# Mutations in a minibinder against a PepSY-like domain protein

The binder covered two adjoining surfaces of a putative beta-lactamase-inhibitor-like PepSY-like domain-containing protein from Roseivirga. One was a hydrophobic helix near the N-terminus. The other was an aromatic patch, rimmed by acidic residues, where a second helix met the strands.

Target sequence: MEHIKSHAAYKFFERIYRPELMILLYFFYLTACAPSNGNKGKFDEAVETFQRQYPNGEDSEWEEDDKGNLEVNFKLKGDKYRADYDLNGNWIETEKSVKWSDLPPVVQNKIEAEYDKDDITEIEWVDHKTKGKFYDVEFKREGKNMDVEYSFSGEKIME

Starting binder, 63 residues in two helices: PSNLPPEKRARALKRMLSLYLNIFTLYQRQKSPDISDEEFDASESSIEDASDEYFILQDLVNQ

Computed backbone of the complex, before any changes:
Amino acid sequence: MEHIKSHAAYKFFERIYRPELMILLYFFYLTACAPSNGNKGKFDEAVETFQRQYPNGEDSEWEEDDKGNLEVNFKLKGDKYRADYDLNGNWIETEKSVKWSDLPPVVQNKIEAEYDKDDITEIEWVDHKTKGKFYDVEFKREGKNMDVEYSFSGEKIME
Amino acid sequence: PSNLPPEKRARALKRMLSLYLNIFTLYQRQKSPDISDEEFDASESSIEDASDEYFILQDLVNQ
């Protein structure tokens, strides 16, 4: 069955692509405001890259980080993910929330040898375009929480 | 220029960007030939809500 074109999206994009809405144009001056056949903005490129990578991603929510990169939080089959893109729409990394039981035993053993498991606040599997794949384990401490990165073989990844 | 403090103005502009990207993502998913009428209608409501917030924020940053 044919779907009616989105009325809400058409109304939104037509409204923001008005000359009198200068604040929007200032914020997005390098991008097309509406989805068109013509020029795409750098923000639109990130969305399109995301959709090619994760066509079944659900509950997507975009944010800009403090460095100006674009982050999207989403779900796949109930698992929580975050993907990061630069302002040219190039993928930087993807993170998946994981449980302690998902860690390889060699990583678990390494952590328990140096840290208290109960101090763990977050565990993420990470796929980074230049650093490769690793686990990022966050531990609580006074002030700011501490992140420790582990290879799949249990070695700490040092800078 | 806005009457908002600079920090609140920056947060509003970042939220407006997030809302734009969320709307564009939903719109692109609505183009899928496999989308159900139920998913299409739900995304319409989500776009309307995000659009309403976007323009509320735009008015605040322009005051």

All structures and binding outcomes were predictions from modeled complexes, not measurements. Each step mutated the template, meaning the best binder so far. Residues belong to the binder unless marked as the target's.

Step 1 combined T25V, S36T and V61F. T25 had hydrogen-bonded to target Q51 and W62, while S36 and V61 had no stable contacts. The set was predicted to be highly detrimental to binding. No reliable complex emerged, possibly because valine lacks threonine's hydrogen-bonding hydroxyl.

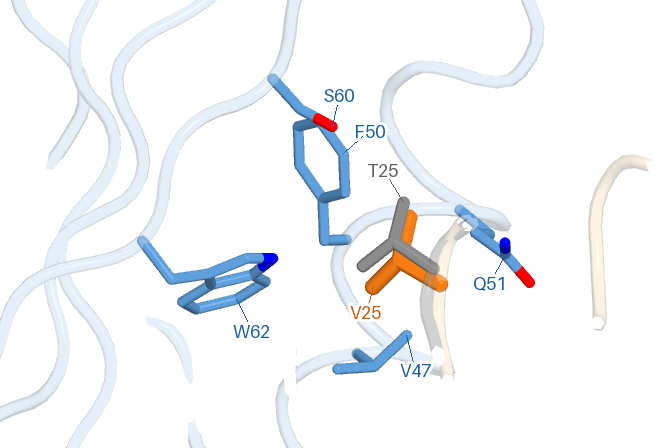
T25V overlaid on the template's pose near target Q51 and W62, with the old side chain gray, the new one orange and target residues blue. Throughout, dashed lines are the polar contacts of just the one model drawn; the text goes by what most predictions agree on, which may be fewer bonds.

Step 2 paired S18D with Y27W. S18 had hydrogen-bonded to the backbone of target W62, and Y27 had rested against target S6, A9 and F13. The variant lost much of its predicted affinity. Its placement was uncertain; either added charge beside an acidic strand or the larger ring could have interfered.

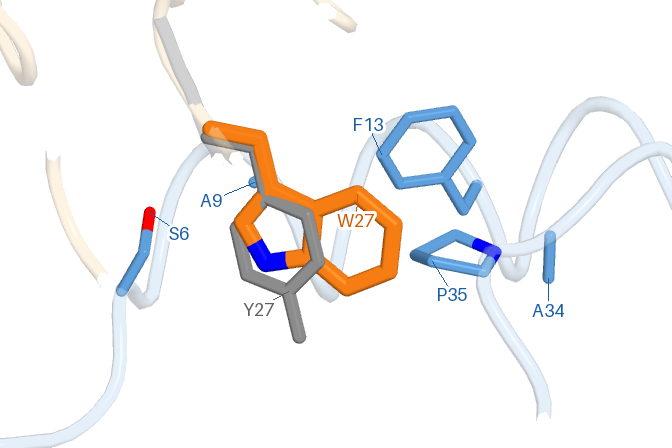
Y27W overlaid on the template's pose near target S6, A9 and F13.

Step 3 made F24W, Y27W and E44H. F24 had contacted target F13, D44 and V47, while Y27 and E44 both met target S6. The computed interface was far worse than the template's. No dependable pose remained, perhaps because two tryptophans crowded target F13.

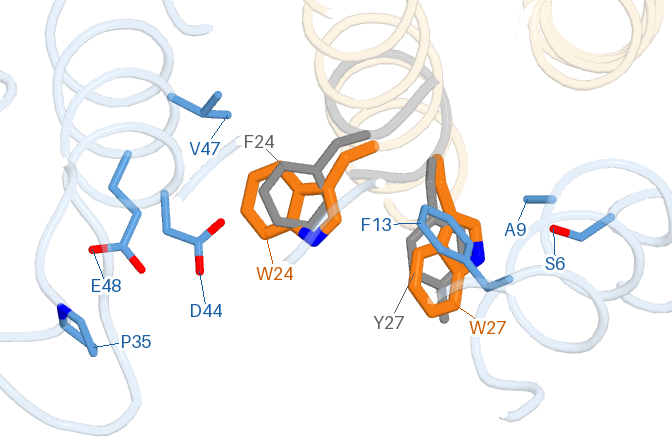
F24W and Y27W with target A9, F13 and V47.

Step 4 made F24Y, E39Q and A50Y. Only F24 had steady partners, target F13, D44 and V47. Predicted binding improved, and this variant became the template. Y24 kept those partners and hydrogen-bonded to target E48, while Y50 bonded to target E61, although some packing against target S6 and A8 disappeared. Both hydroxyls plausibly suited the acidic rim, but neither was tested alone.

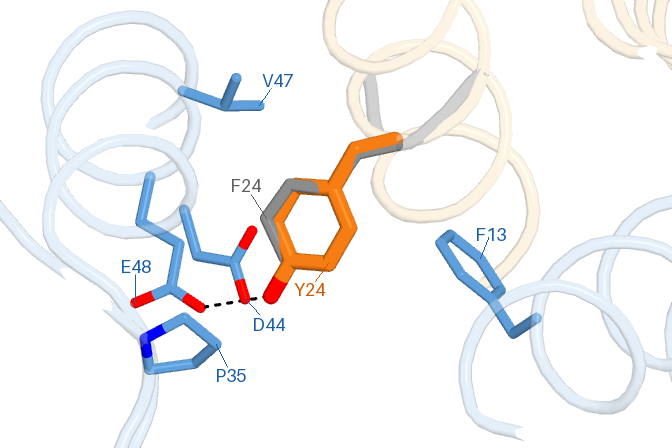
F24Y with target F13, D44, V47 and E48.

Step 5 paired P33H with E44I. Loop residue P33 had grazed target H3, and E44 had hydrogen-bonded to target S6 and the backbone of target H7 and A8. With both introduced, the binder was predicted to be much weaker. It docked unreliably, which could reflect lost hydrogen bonds or a loosened loop.

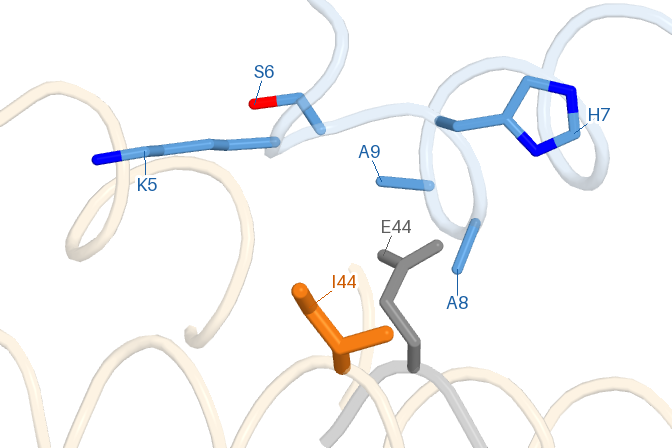
E44I with target S6, H7 and A8.

Step 6 combined L17I, T25W and Q28D. L17 had leaned on target F43, T25 had met target F50 and W62, and Q28 had brushed target V47 and Q51. Together the mutations were predicted to harm binding severely. No convincing complex formed; tryptophan may have overfilled threonine's space.

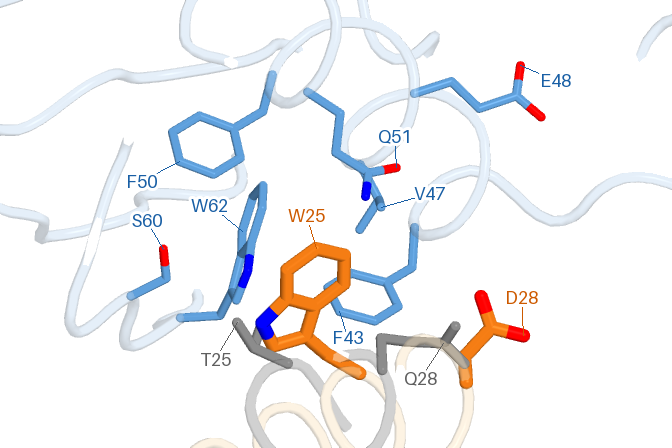
T25W and Q28D with target F50, Q51 and W62.

Step 7 made Y24R, S32N and Q58K. Y24 had spanned target F13, D44, V47 and E48, while S32 and Q58 had skimmed target H3 and I23, respectively. The variant roughly kept its predicted affinity and was not adopted. R24 touched only target V47, and Y27 regained target S6. The contacts did not clearly explain this tolerance.

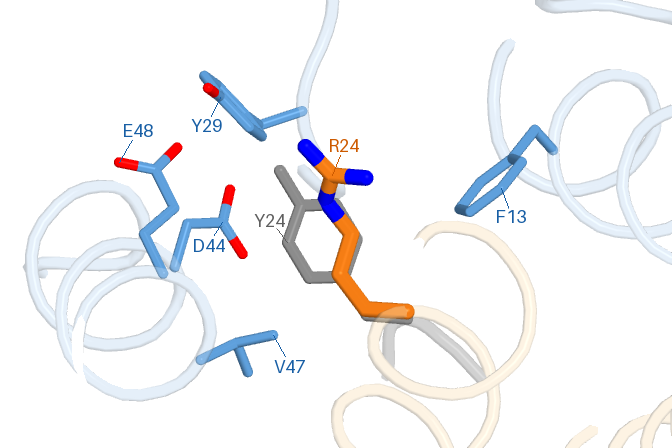
Y24R with target F13, D44, V47 and E48.

Step 8 introduced L17Y, I23Y and F40Y. L17 had contacted target F43, I23 target F12 and F13, and F40 target S6. The modeled interface fell far below the template's. Its geometry was unresolved, but bulky, polar tyrosines may have fitted the two aliphatic sites poorly.

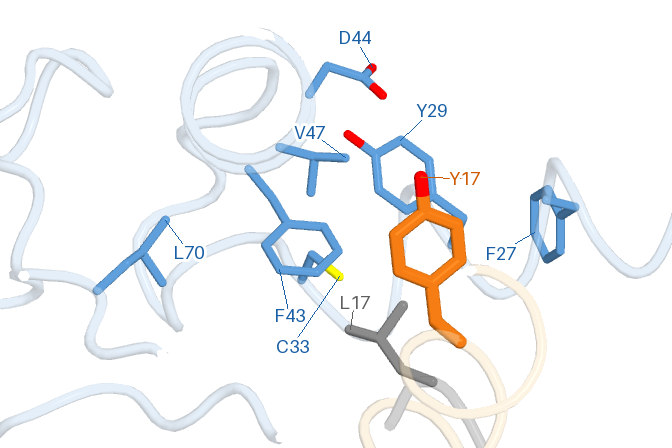
L17Y with target F43, V47 and L70.

Step 9 paired R9G with I47H. R9 had no lasting contact, whereas I47 had covered target A8 and A9. Predicted binding worsened sharply, with no trustworthy pose. Glycine could have destabilized the first helix, or histidine could have mismatched the nonpolar alanines.

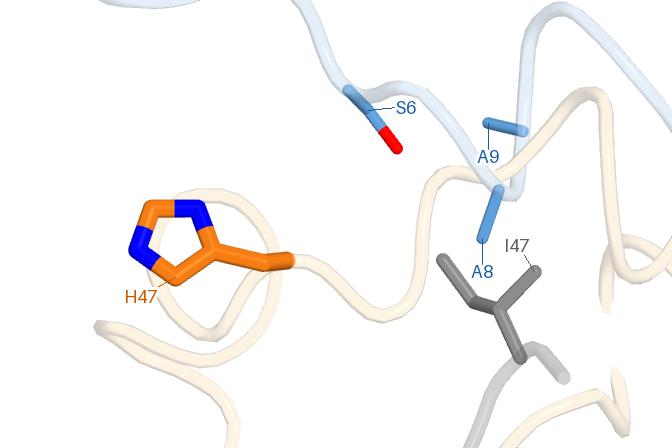
I47H overlaid on the template's pose near target A8 and A9.

Step 10 made L21I and F40Q. L21 had nestled among target F43, V47, W62 and L70, and F40 had touched target S6. Once mutated, the binder was expected to bind far more weakly. It found no clear placement, perhaps because isoleucine's branching misfitted the pocket or because the ring at 40 was missed.

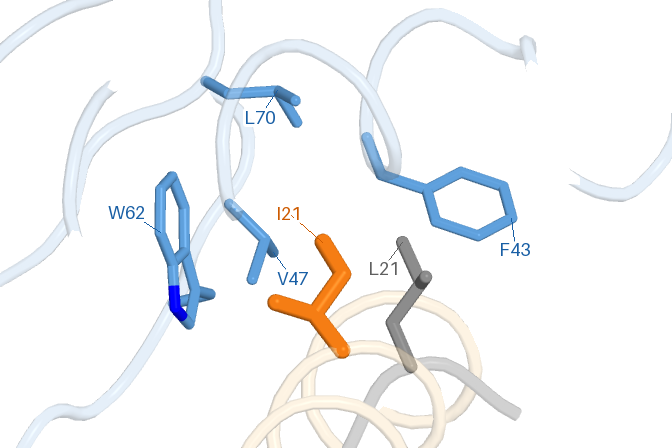
L21I with target F43, V47, W62 and L70.

Step 11 combined L17W, T25I and F40S. L17 had met target F43, T25 target F50 and W62, and F40 target S6. The combination was predicted to be very damaging. The complex was ill-defined, with crowding, a missing hydroxyl and lost aromatic packing all possible causes.

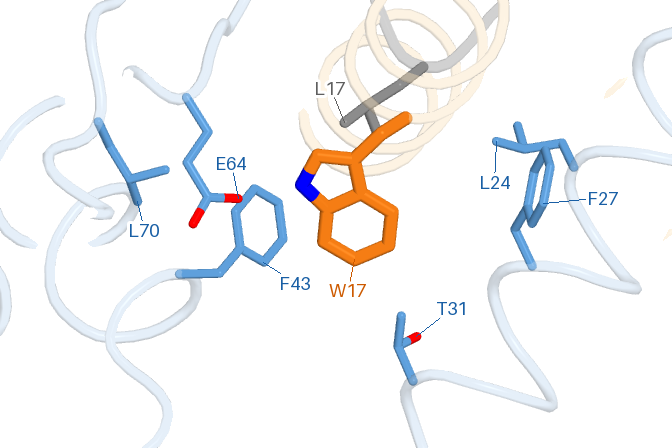
L17W with target F43, E64 and L70.

Step 12 paired Q28L with P33V. Q28 had lightly touched target V47 and Q51, and P33 had grazed target H3. The variant's computed affinity dropped steeply, and no reliable pose emerged. Such slight contacts did not explain the drop, though proline may have shaped the loop.

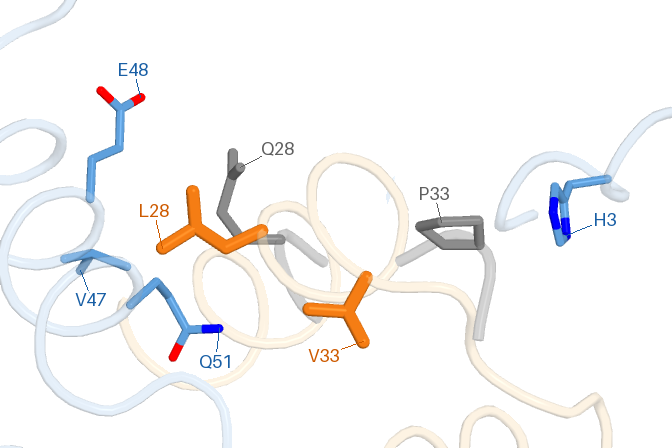
Q28L and P33V overlaid on the template's pose near target H3, V47 and Q51.

Step 13 made L21A and N62Y. L21 had filled the pocket of target F43, V47, W62 and L70; N62 had no regular partner. The predicted interface was much poorer than the template's. Docking was uncertain, probably because alanine left that pocket underfilled.

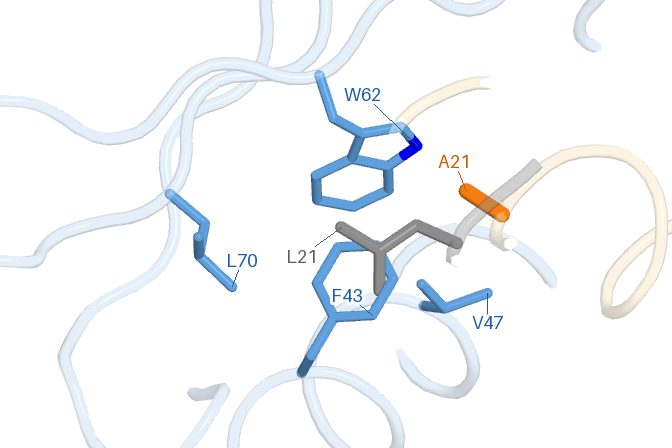
L21A with target F43, V47, W62 and L70.

Step 14 paired E44V with Y50H. E44 had hydrogen-bonded to target S6, H7 and A8, and Y50 to target E61. Predicted binding held about steady, and the template stayed. V44 only brushed target A8, and H50 had no stable partner. New interactions may have compensated: R15 and N22 engaged target E61, and D37 bonded to target H3.

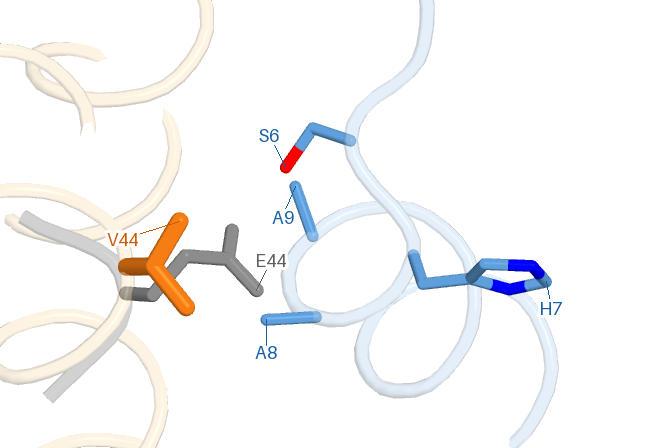
E44V with target S6, H7 and A8.

Step 15 made P33H and Y50N. P33 had skimmed target H3, and Y50 had bonded to target E61. With these in place, the modeled binder became far weaker. Neither new residue held a contact. Since step 14 had tolerated replacing Y50, suspicion fell on the proline, also lost in steps 5 and 12.

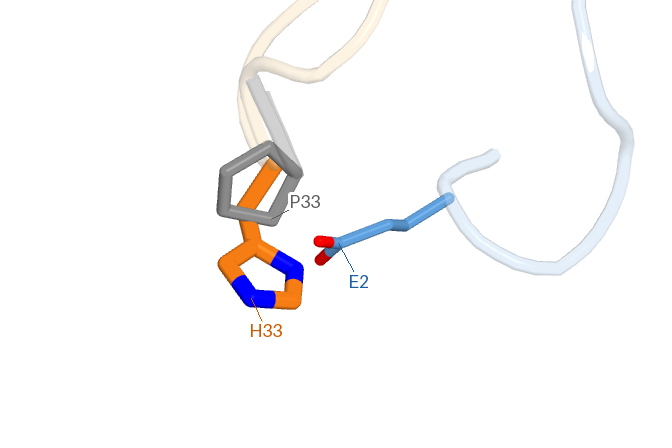
P33H near target E2, with the template overlaid on the variant's pose.

Step 16 combined K14L and Y24R. K14 had lain against target E64, and Y24 against target F13, D44, V47 and E48. The pair was predicted to be strongly detrimental and gave no dependable complex. Y24R had been tolerated in step 7, suggesting that lysine mattered beside the acidic strand.

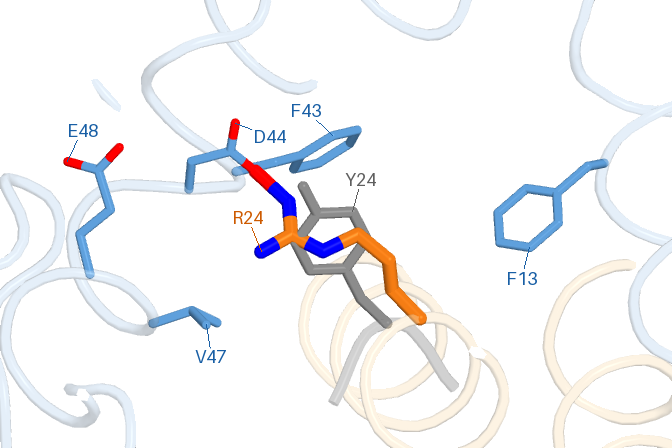
Y24R with target F13, F43, V47 and E48.

Step 17 made L13E and M16K. L13 had grazed target Y26, and M16 had no persistent contact. The variant gained predicted affinity and became the template. Neither new residue steadily touched the target, but K14 formed a salt bridge with target D66 and E44 packed against target A8. Making exposed hydrophobic positions polar may have helped indirectly.

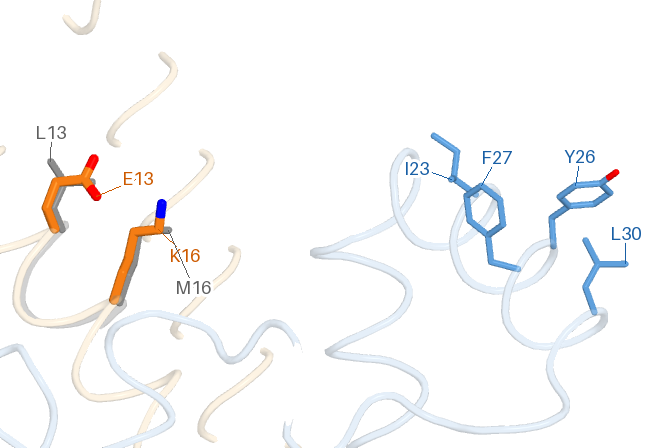
L13E and M16K with target I23, Y26 and F27.

Step 18 paired K14R with Q28L. K14 had engaged target E64 and D66, and Q28 had rested on target Q51. The computed interface was far inferior to the template's, with no settled pose. Arginine preserved the charge, so its bulkier tip may have misfitted, although Q28L could not be excluded.

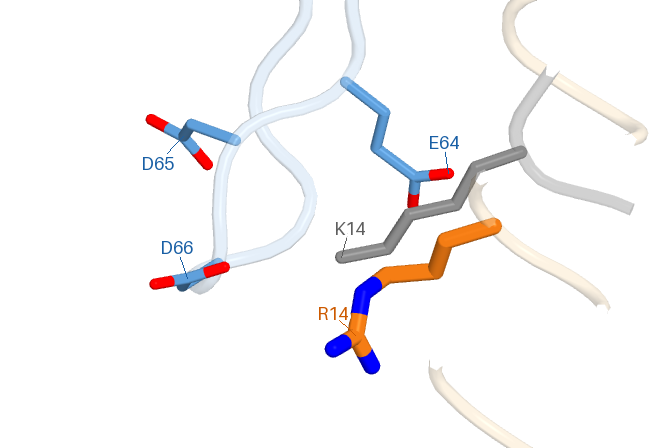
K14R overlaid on the template's pose near target E64, D65 and D66.

Step 19 paired K8E with Q28L. K8 had no stable contact, and Q28 had rested on target Q51. Predicted binding improved, and both mutations were kept. E8 held no contact, while L28 packed against target E48 and Q51, plausibly along their nonpolar stems. Y24 gained packing with target E48, and E44 lost its bond to target H7. This suggested that P33V and K14R had driven the losses in steps 12 and 18.

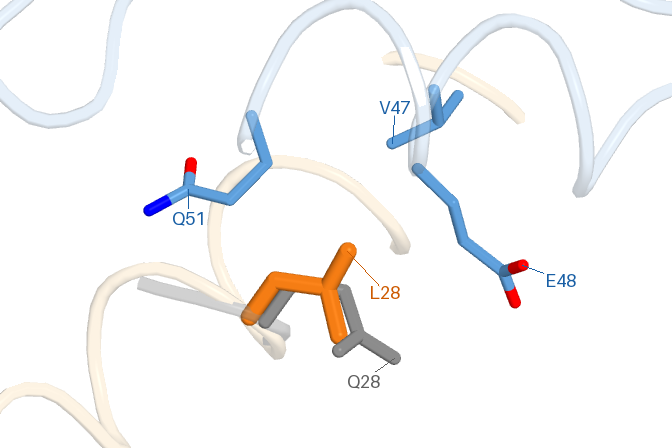
Q28L with target V47, E48 and Q51.

The best design came from step 19 and was predicted to bind far better than the start. It carried K8E, L13E, M16K, F24Y, Q28L, E39Q and A50Y.

Final sequence: PSNLPPEERARAEKRKLSLYLNIYTLYLRQKSPDISDEQFDASESSIEDYSDEYFILQDLVNQ

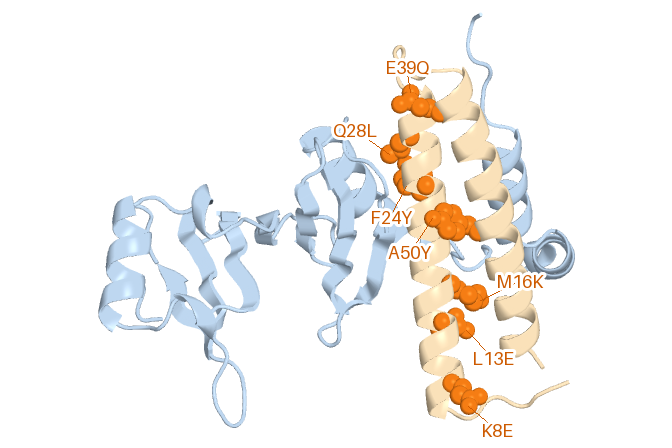
The final complex, with the target pale blue, the binder pale orange and side chains differing from the start as orange spheres.

The predictions favored a closely fitted hydrophobic center: leucines at 17 and 21 against target F43, with Y20, I23, Y27, I47, Y54 and F55 covering the target's N-terminal helix. Around it they favored small polar residues, S18, N22 and T25, bonding to target W62, and R29 bonding to the backbone of a target loop. The acidic rim was best matched by lysine at 14, leucine at 28 and tyrosines at 24 and 50, although those tyrosines and E44 were replaceable in some combinations. Charged residues suited the noncontacting positions 8, 13 and 16.

The predictions disfavored variants that reshaped L17, L21 or T25, enlarged Y27, or replaced K14, P33 or F40. Because every step changed several residues, each of these preferences remained an inference.